The target is a bacterial transcriptional regulator of the ArsR family.

Target sequence: MSESEKQARIFKVLSAETRVRMIELLKHQSLCVNALARSLDITPAAVSQHLRVLRDADIVVADKKGYFVHYRVNPHTLAWWSEMTMNLFETKE

Starting binder sequence: SSEEAIERARRLLERAINGEDVSEVINEIFGLFLEAAKNGNKELFKALMDILLEGAKKHPQVRDMVKELILELKDELGEEYNELMQ

Predicted complex (target, then binder):
Amino acid sequence: MSESEKQARIFKVLSAETRVRMIELLKHQSLCVNALARSLDITPAAVSQHLRVLRDADIVVADKKGYFVHYRVNPHTLAWWSEMTMNLFETKE
Amino acid sequence: SSEEAIERARRLLERAINGEDVSEVINEIFGLFLEAAKNGNKELFKALMDILLEGAKKHPQVRDMVKELILELKDELGEEYNELMQ
Repeated sequence: MSESEKQARIFKVLSAETRVRMIELLKHQSLCVNALARSLDITPAAVSQHLRVLRDADIVVADKKGYFVHYRVNPHTLAWWSEMTMNLFETKE
Repeated sequence: SSEEAIERARRLLERAINGEDVSEVINEIFGLFLEAAKNGNKELFKALMDILLEGAKKHPQVRDMVKELILELKDELGEEYNELMQ
């Protein structure tokens, strides 16, 4: 897969404002579906659908602690996304 | 309404007592608490808490679930939890 193809897949995941807001929240804390829904003022069902997209992209991971599932950002994927997208916006020197 | 939320919480707790879909049940009950908090409804919040605490007292099999739900509420609501419980 080419670098531009990898970059395009990242931007496709980030094309929904809700998913960007979810990543911003989950960078700073681990949250369950209902807590995310409350913070975003959307339904838990909508949150679950967005979480599936984010999990398939490996940018969030699920952590089951007892009876709750909490979601957090995958720091390795976040760092890789940062590097991959940064190259697109850099000028050639 | 508050009566509908209370009745729903009782039915959900009954499912958890019977060992049915406990993870789904705790998340739905958690949602009821968050809605009460959003509306500033202290009476409903405390009524829901009374239902859970009574259930845990009577049914040992849900004690860990109730304990974890209370911890999750404190974590999510922070100082607001103490205000709602006054």

Every structure and every effect on binding described here is predicted by computation rather than measured.

Does E68F, in the binder's helix 4, compromise recognition of the target? Yes, predicted recognition is severely compromised relative to the starting design. The binder's Glu68 lies against the target's Gly66, Tyr67 and Phe68 and hydrogen-bonds to the backbone of the latter two. With phenylalanine there, the binder cannot be placed reliably on the target. A likely reason is that the ring adds bulk and cannot accept those hydrogen bonds.

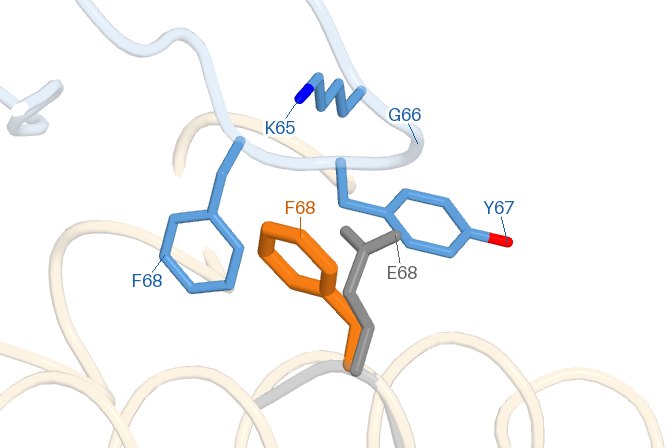
E68F is laid onto the earlier design's pose beside target Lys65, Gly66, Tyr67 and Phe68, with the old side chain gray, the new one orange and the target's residues blue. These views use one predicted model apiece and draw its polar contacts as dashes; only those that persist from model to model count as bonds in the text.

How is the thermodynamic favourability of binding affected by M65Q, also in helix 4? It is predicted to go down. The binder's Met65 rests on the target's Tyr67, whereas the glutamine variant has no dependable bound arrangement. Glutamine is about as long as methionine but ends in a polar amide, so this aromatic neighbour probably prefers a greasy partner.

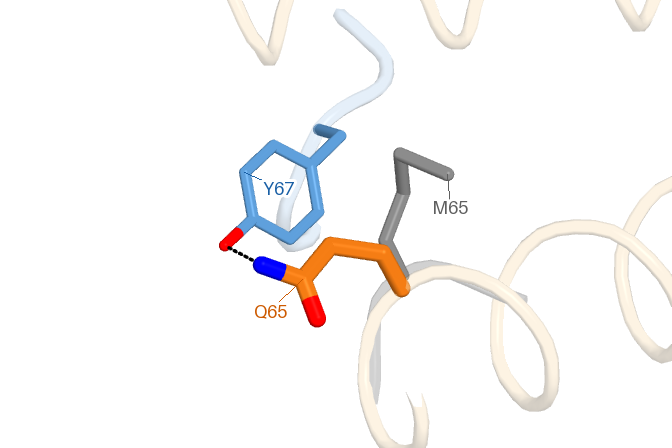
M65Q is shown with target Tyr67.

What does the neighbouring edit D64H do to binding? It leaves predicted binding about unchanged, and the starting design stays. The binder's Asp64 only grazes the target's Tyr67. Histidine makes fuller contact, and the binder's Asn27 gains a hydrogen bond to that tyrosine's backbone. The contacts do not explain why these additions bring no benefit.

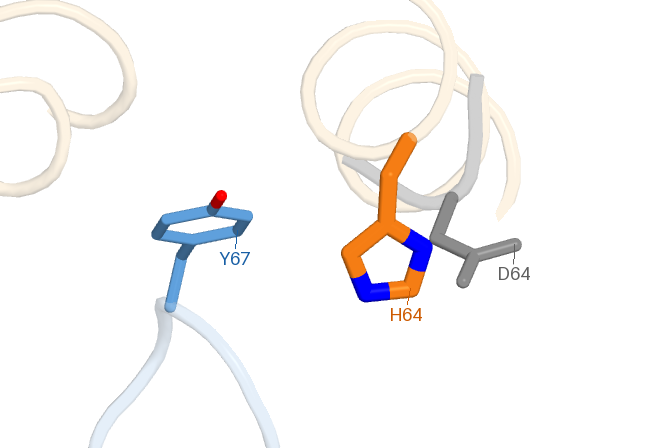
D64H appears beside target Tyr67.

Does I26A, in helix 2, confer improved recognition of the target? Yes, predicted recognition improves, and this becomes the best design so far. The binder's Ile26 touches the target's Tyr67 and Phe68, while alanine reaches only Phe68. In exchange, the binder's Ser23 now leans on Tyr67, and its Asn27 hydrogen-bonds to the Tyr67 backbone. Trimming a branched side chain may let the helix settle more comfortably against this target loop.

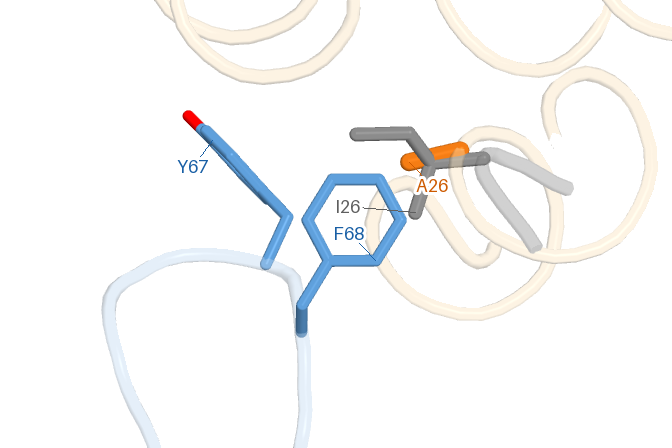
I26A is shown with target Tyr67 and Phe68.

Does the S23E variant bind less or more avidly than the best design so far? About equally avidly, by prediction, so serine stays. In helix 2, the binder's Ser23 touches the target's Tyr67 and hydrogen-bonds to its backbone. Glutamate keeps the touch but exchanges the hydrogen bond for a salt bridge to the target's Lys64. The two polar interactions appear to be worth about the same.

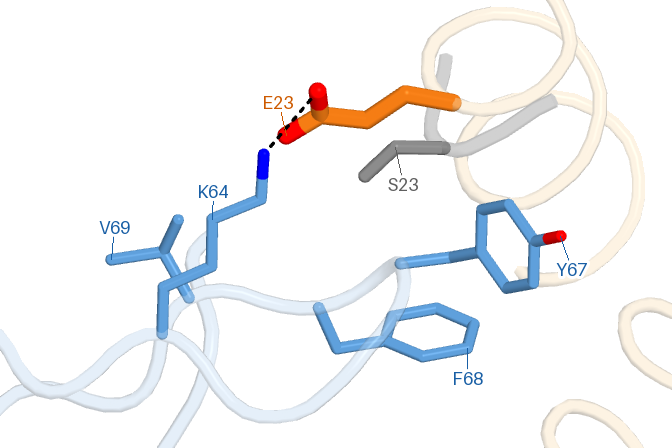
S23E is drawn with target Lys64, Tyr67, Phe68 and Val69.

Does L77Y, in helix 4, compromise recognition? Yes, modelled recognition is compromised, and the edit is dropped. The binder's Leu77 just brushes the target's Arg38, while tyrosine lies against it. That added contact does not explain the loss, though the larger ring might fit poorly among the binder's own helices.

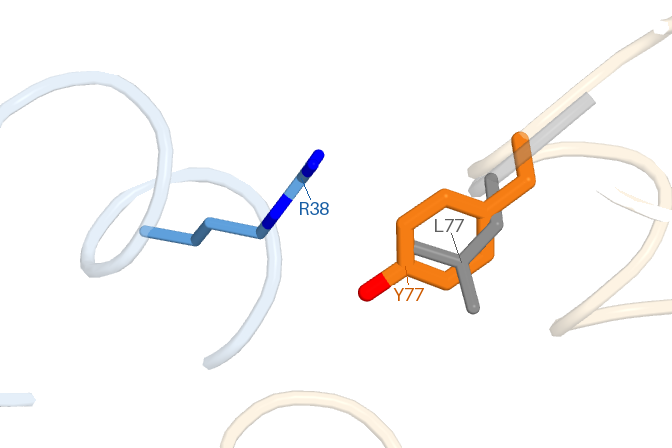
L77Y appears beside target Arg38.

How does the favourability of binding respond to L34W, in helix 2? It is computed to fall steeply, so leucine stays. The binder's Leu34 sits against Asn34 and Arg38 on a target helix, and the tryptophan variant yields no trustworthy complex. Both side chains are hydrophobic, which points to size: a space that suits leucine probably cannot hold a double ring.

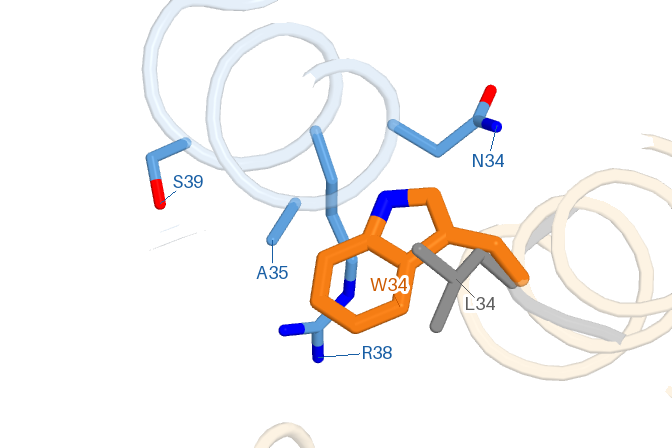
L34W is laid onto the earlier design's pose near target Asn34, Ala35, Arg38 and Ser39.

Can you say what E72T, in helix 4, does to binding? It greatly impairs predicted binding and is set aside. The binder's Glu72 lies across the target's Phe68 and His70 and hydrogen-bonds to the histidine. With threonine, the binder's placement becomes uncertain. Threonine can form hydrogen bonds too, but it is probably too short to reach this target strand.

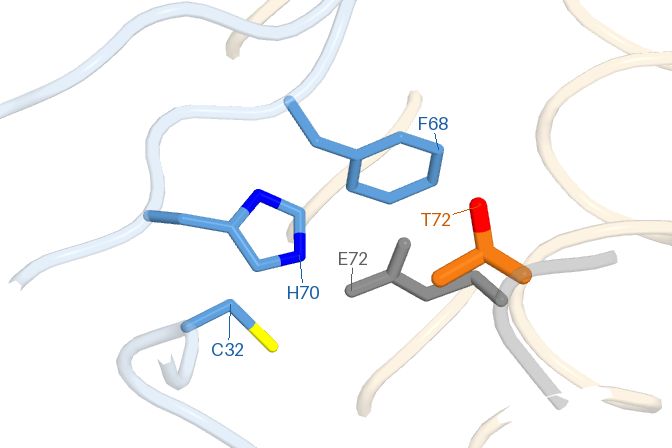
E72T is shown with target Cys32, Phe68 and His70.

Does G31T, in helix 2, confer improved recognition? No, predicted recognition worsens, and glycine remains. The binder's Gly31 makes only glancing contact with the target's Asn34, and the threonine variant settles into no convincing bound position. Glycine has no side chain, so it may be leaving clearance that a branched residue takes away.

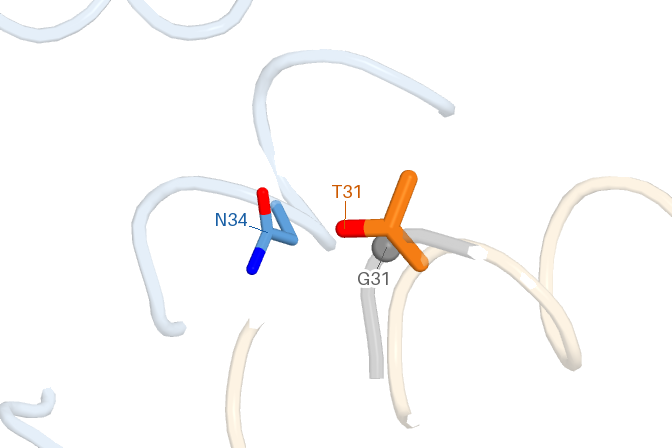
G31T appears beside target Asn34.

Would you expect the D75Y variant to bind less or more avidly than the best design so far? More avidly, the prediction says, and the edit is carried forward with I26A. In helix 4, the binder's Asp75 has no lasting contact with the target. Tyrosine reaches the target's His70 and hydrogen-bonds to the backbone of its Ser30. Meanwhile, the binder's Ala26 shifts from target Phe68 to Tyr67, and the binder's Ser23 stops leaning on Tyr67. The gain plausibly comes from the long aromatic side chain extending the interface.

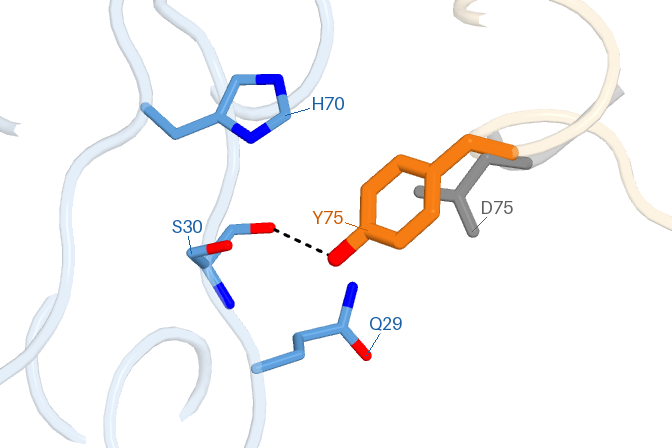
D75Y is drawn with target Gln29, Ser30 and His70.

Does E76F, one position further along, compromise recognition? No, predicted recognition improves greatly, making this the best design so far. The binder's Glu76 touches the target's Ala35 and forms a salt bridge with its Arg38. Phenylalanine gives up the charge pairing but nestles against both residues and the target's Leu31. The binder's Phe30 also gains contact with target Ala35, and its Tyr75 with target Gln29, while its Ala26 leaves target Tyr67. Covering this largely nonpolar patch is probably worth more than a salt bridge that must compete with water.

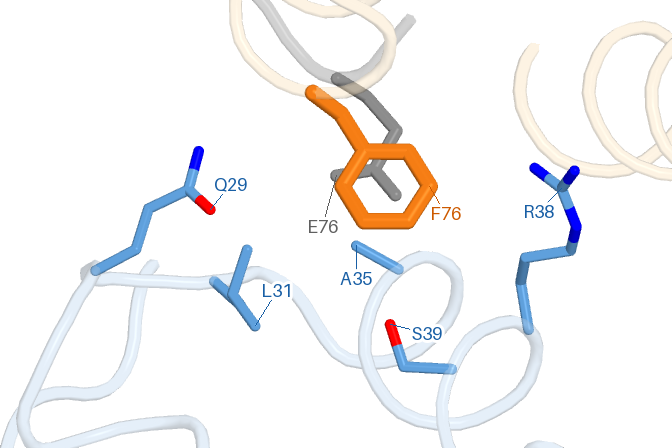
E76F is shown with target Gln29, Leu31, Ala35, Arg38 and Ser39.

How is the favourability of binding affected by Y75N? It is predicted to go down, so tyrosine stays. The binder's Tyr75 now rests against the target's Gln29 and His70, hydrogen-bonds with the target's Ser30, and bonds to Gln29 through its own backbone. Asparagine holds none of these contacts steadily. Like the original aspartate, it seems to lack the reach and flat surface this position needs.

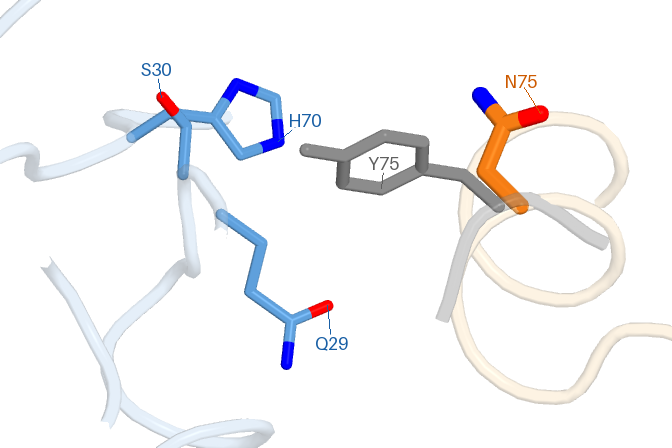
Y75N appears with target Gln29, Ser30 and His70.

What does E72L do to binding? It severely impairs modelled binding and is not kept. Leucine still touches the target's Phe68 and His70, but the hydrogen bond to His70 is gone. The binder's Tyr75 also loses its packing against target Gln29 and its bond to the target's Ser30 backbone, although the binder's Glu68 gains contact with target Phe68. Together with the threonine round, this suggests that position 72 needs both length and a polar tip.

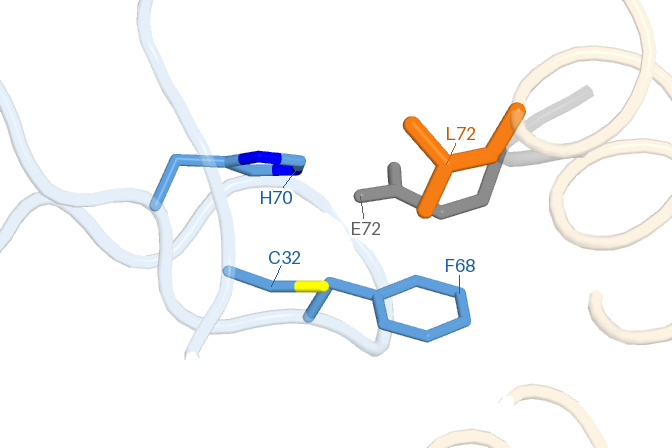
E72L is drawn with target Cys32, Phe68 and His70.

Does V22W, in helix 2, confer improved recognition? No, predicted recognition is essentially unaffected, and valine stays. The binder's Val22 touches the target's Tyr67, and tryptophan does the same without finding another partner. Its extra bulk presumably has room here but little more of the target to cover.

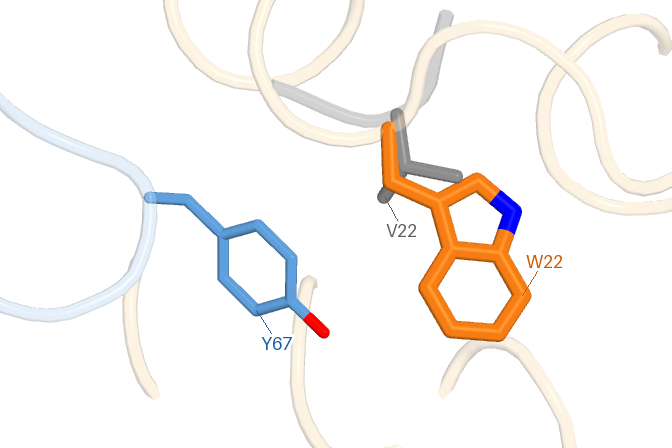
V22W appears beside target Tyr67.

Does the K38A variant bind less or more avidly than the best design so far? About equally avidly in the prediction, so the edit is not adopted. In helix 2, the binder's Lys38 lies against the target's Arg38 and forms a salt bridge with its Asp41. Alanine loses the bridge and hardly reaches the arginine. That charge pair apparently contributes little, as is common for salt bridges exposed to water.

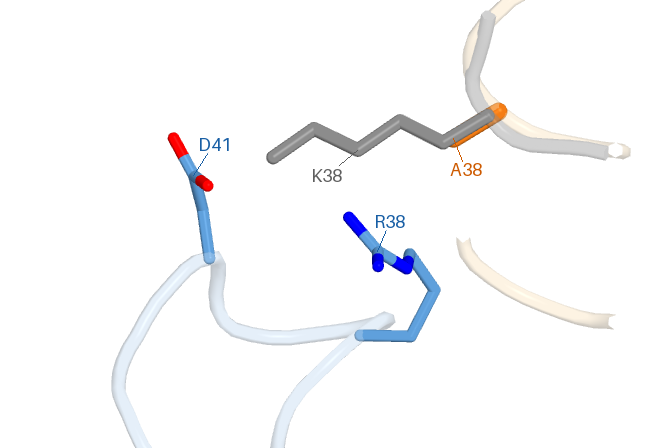
K38A is shown with target Arg38 and Asp41.

Does Y75E compromise recognition? Yes, computed recognition is badly compromised, and tyrosine is retained. The binder's Tyr75 engages the target's Gln29, Ser30 and His70, whereas glutamate finds no stable partner. Aspartate, asparagine and glutamate all fall short of tyrosine here, so polarity alone seems insufficient without the ring. The contacts do not show why glutamate costs more than asparagine.

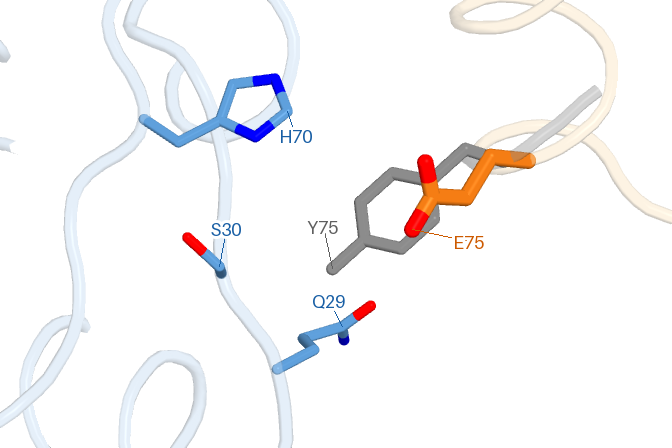
Y75E is drawn with target Gln29, Ser30 and His70.

How does S23E affect the favourability of binding now that the binder carries Tyr75 and Phe76? It is again predicted to be about unaffected, and serine stays. As in the earlier round, glutamate keeps contact with the target's Tyr67 and trades the backbone hydrogen bond for a salt bridge to the target's Lys64. The exchange looks even in both settings.

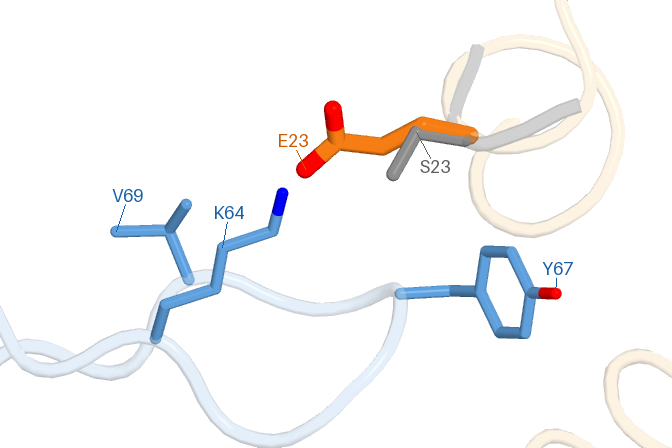
S23E appears with target Lys64, Tyr67 and Val69.

Can you say what L69F, in helix 4, does to binding? It greatly impairs predicted binding, so leucine stays. The binder's Leu69 scarcely meets the target's Phe68, yet the phenylalanine variant cannot be positioned with any certainty. So faint a contact does not account for the loss. The ring may crowd the interface or disturb the packing of the binder's own helices.

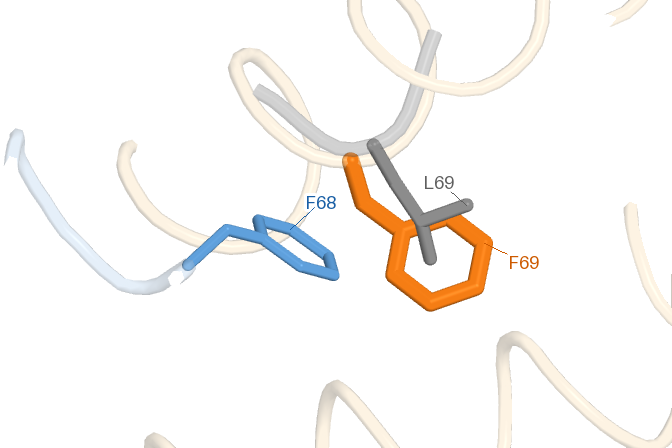
L69F is shown beside target Phe68.

The best design overall carries I26A, D75Y and E76F. It is predicted to bind far better than the starting design, and its interface is modelled with confidence.

Final binder sequence: SSEEAIERARRLLERAINGEDVSEVANEIFGLFLEAAKNGNKELFKALMDILLEGAKKHPQVRDMVKELILELKYFLGEEYNELMQ

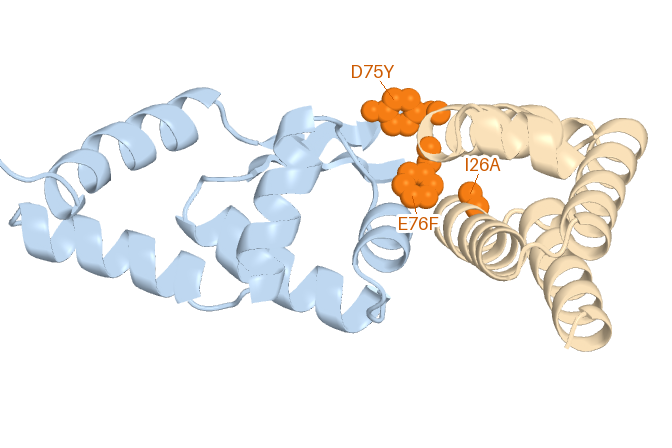
The whole final complex is shown with the target pale blue, the binder pale orange and the side chains that differ from the start as orange spheres.

What, then, does this target want from a binder? On helix 4, the predictions favour two adjacent aromatics: phenylalanine at 76 to cover the target's Leu31, Ala35 and Arg38, and tyrosine at 75 to reach its Gln29, Ser30 and His70. They also favour glutamate at 72 to hydrogen-bond with the target's His70, along with glutamate at 68 and a nonpolar methionine at 65 beside its Tyr67. On helix 2, they favour small residues at 26 and 31 and a medium-sized leucine at 34. The binder's Asn27, Phe30 and Glu80 also contact the target, though no round tests them.

Binder positions 22, 23, 38 and 64 tolerate the edits tried, and individual salt bridges appear to matter less than a close fit. The predictions argue against large rings at 34, 68, 69 and 77, threonine at 31, a polar amide at 65, acids or a short amide at 75, and side chains at 72 that cannot keep the hydrogen bond to the target's His70.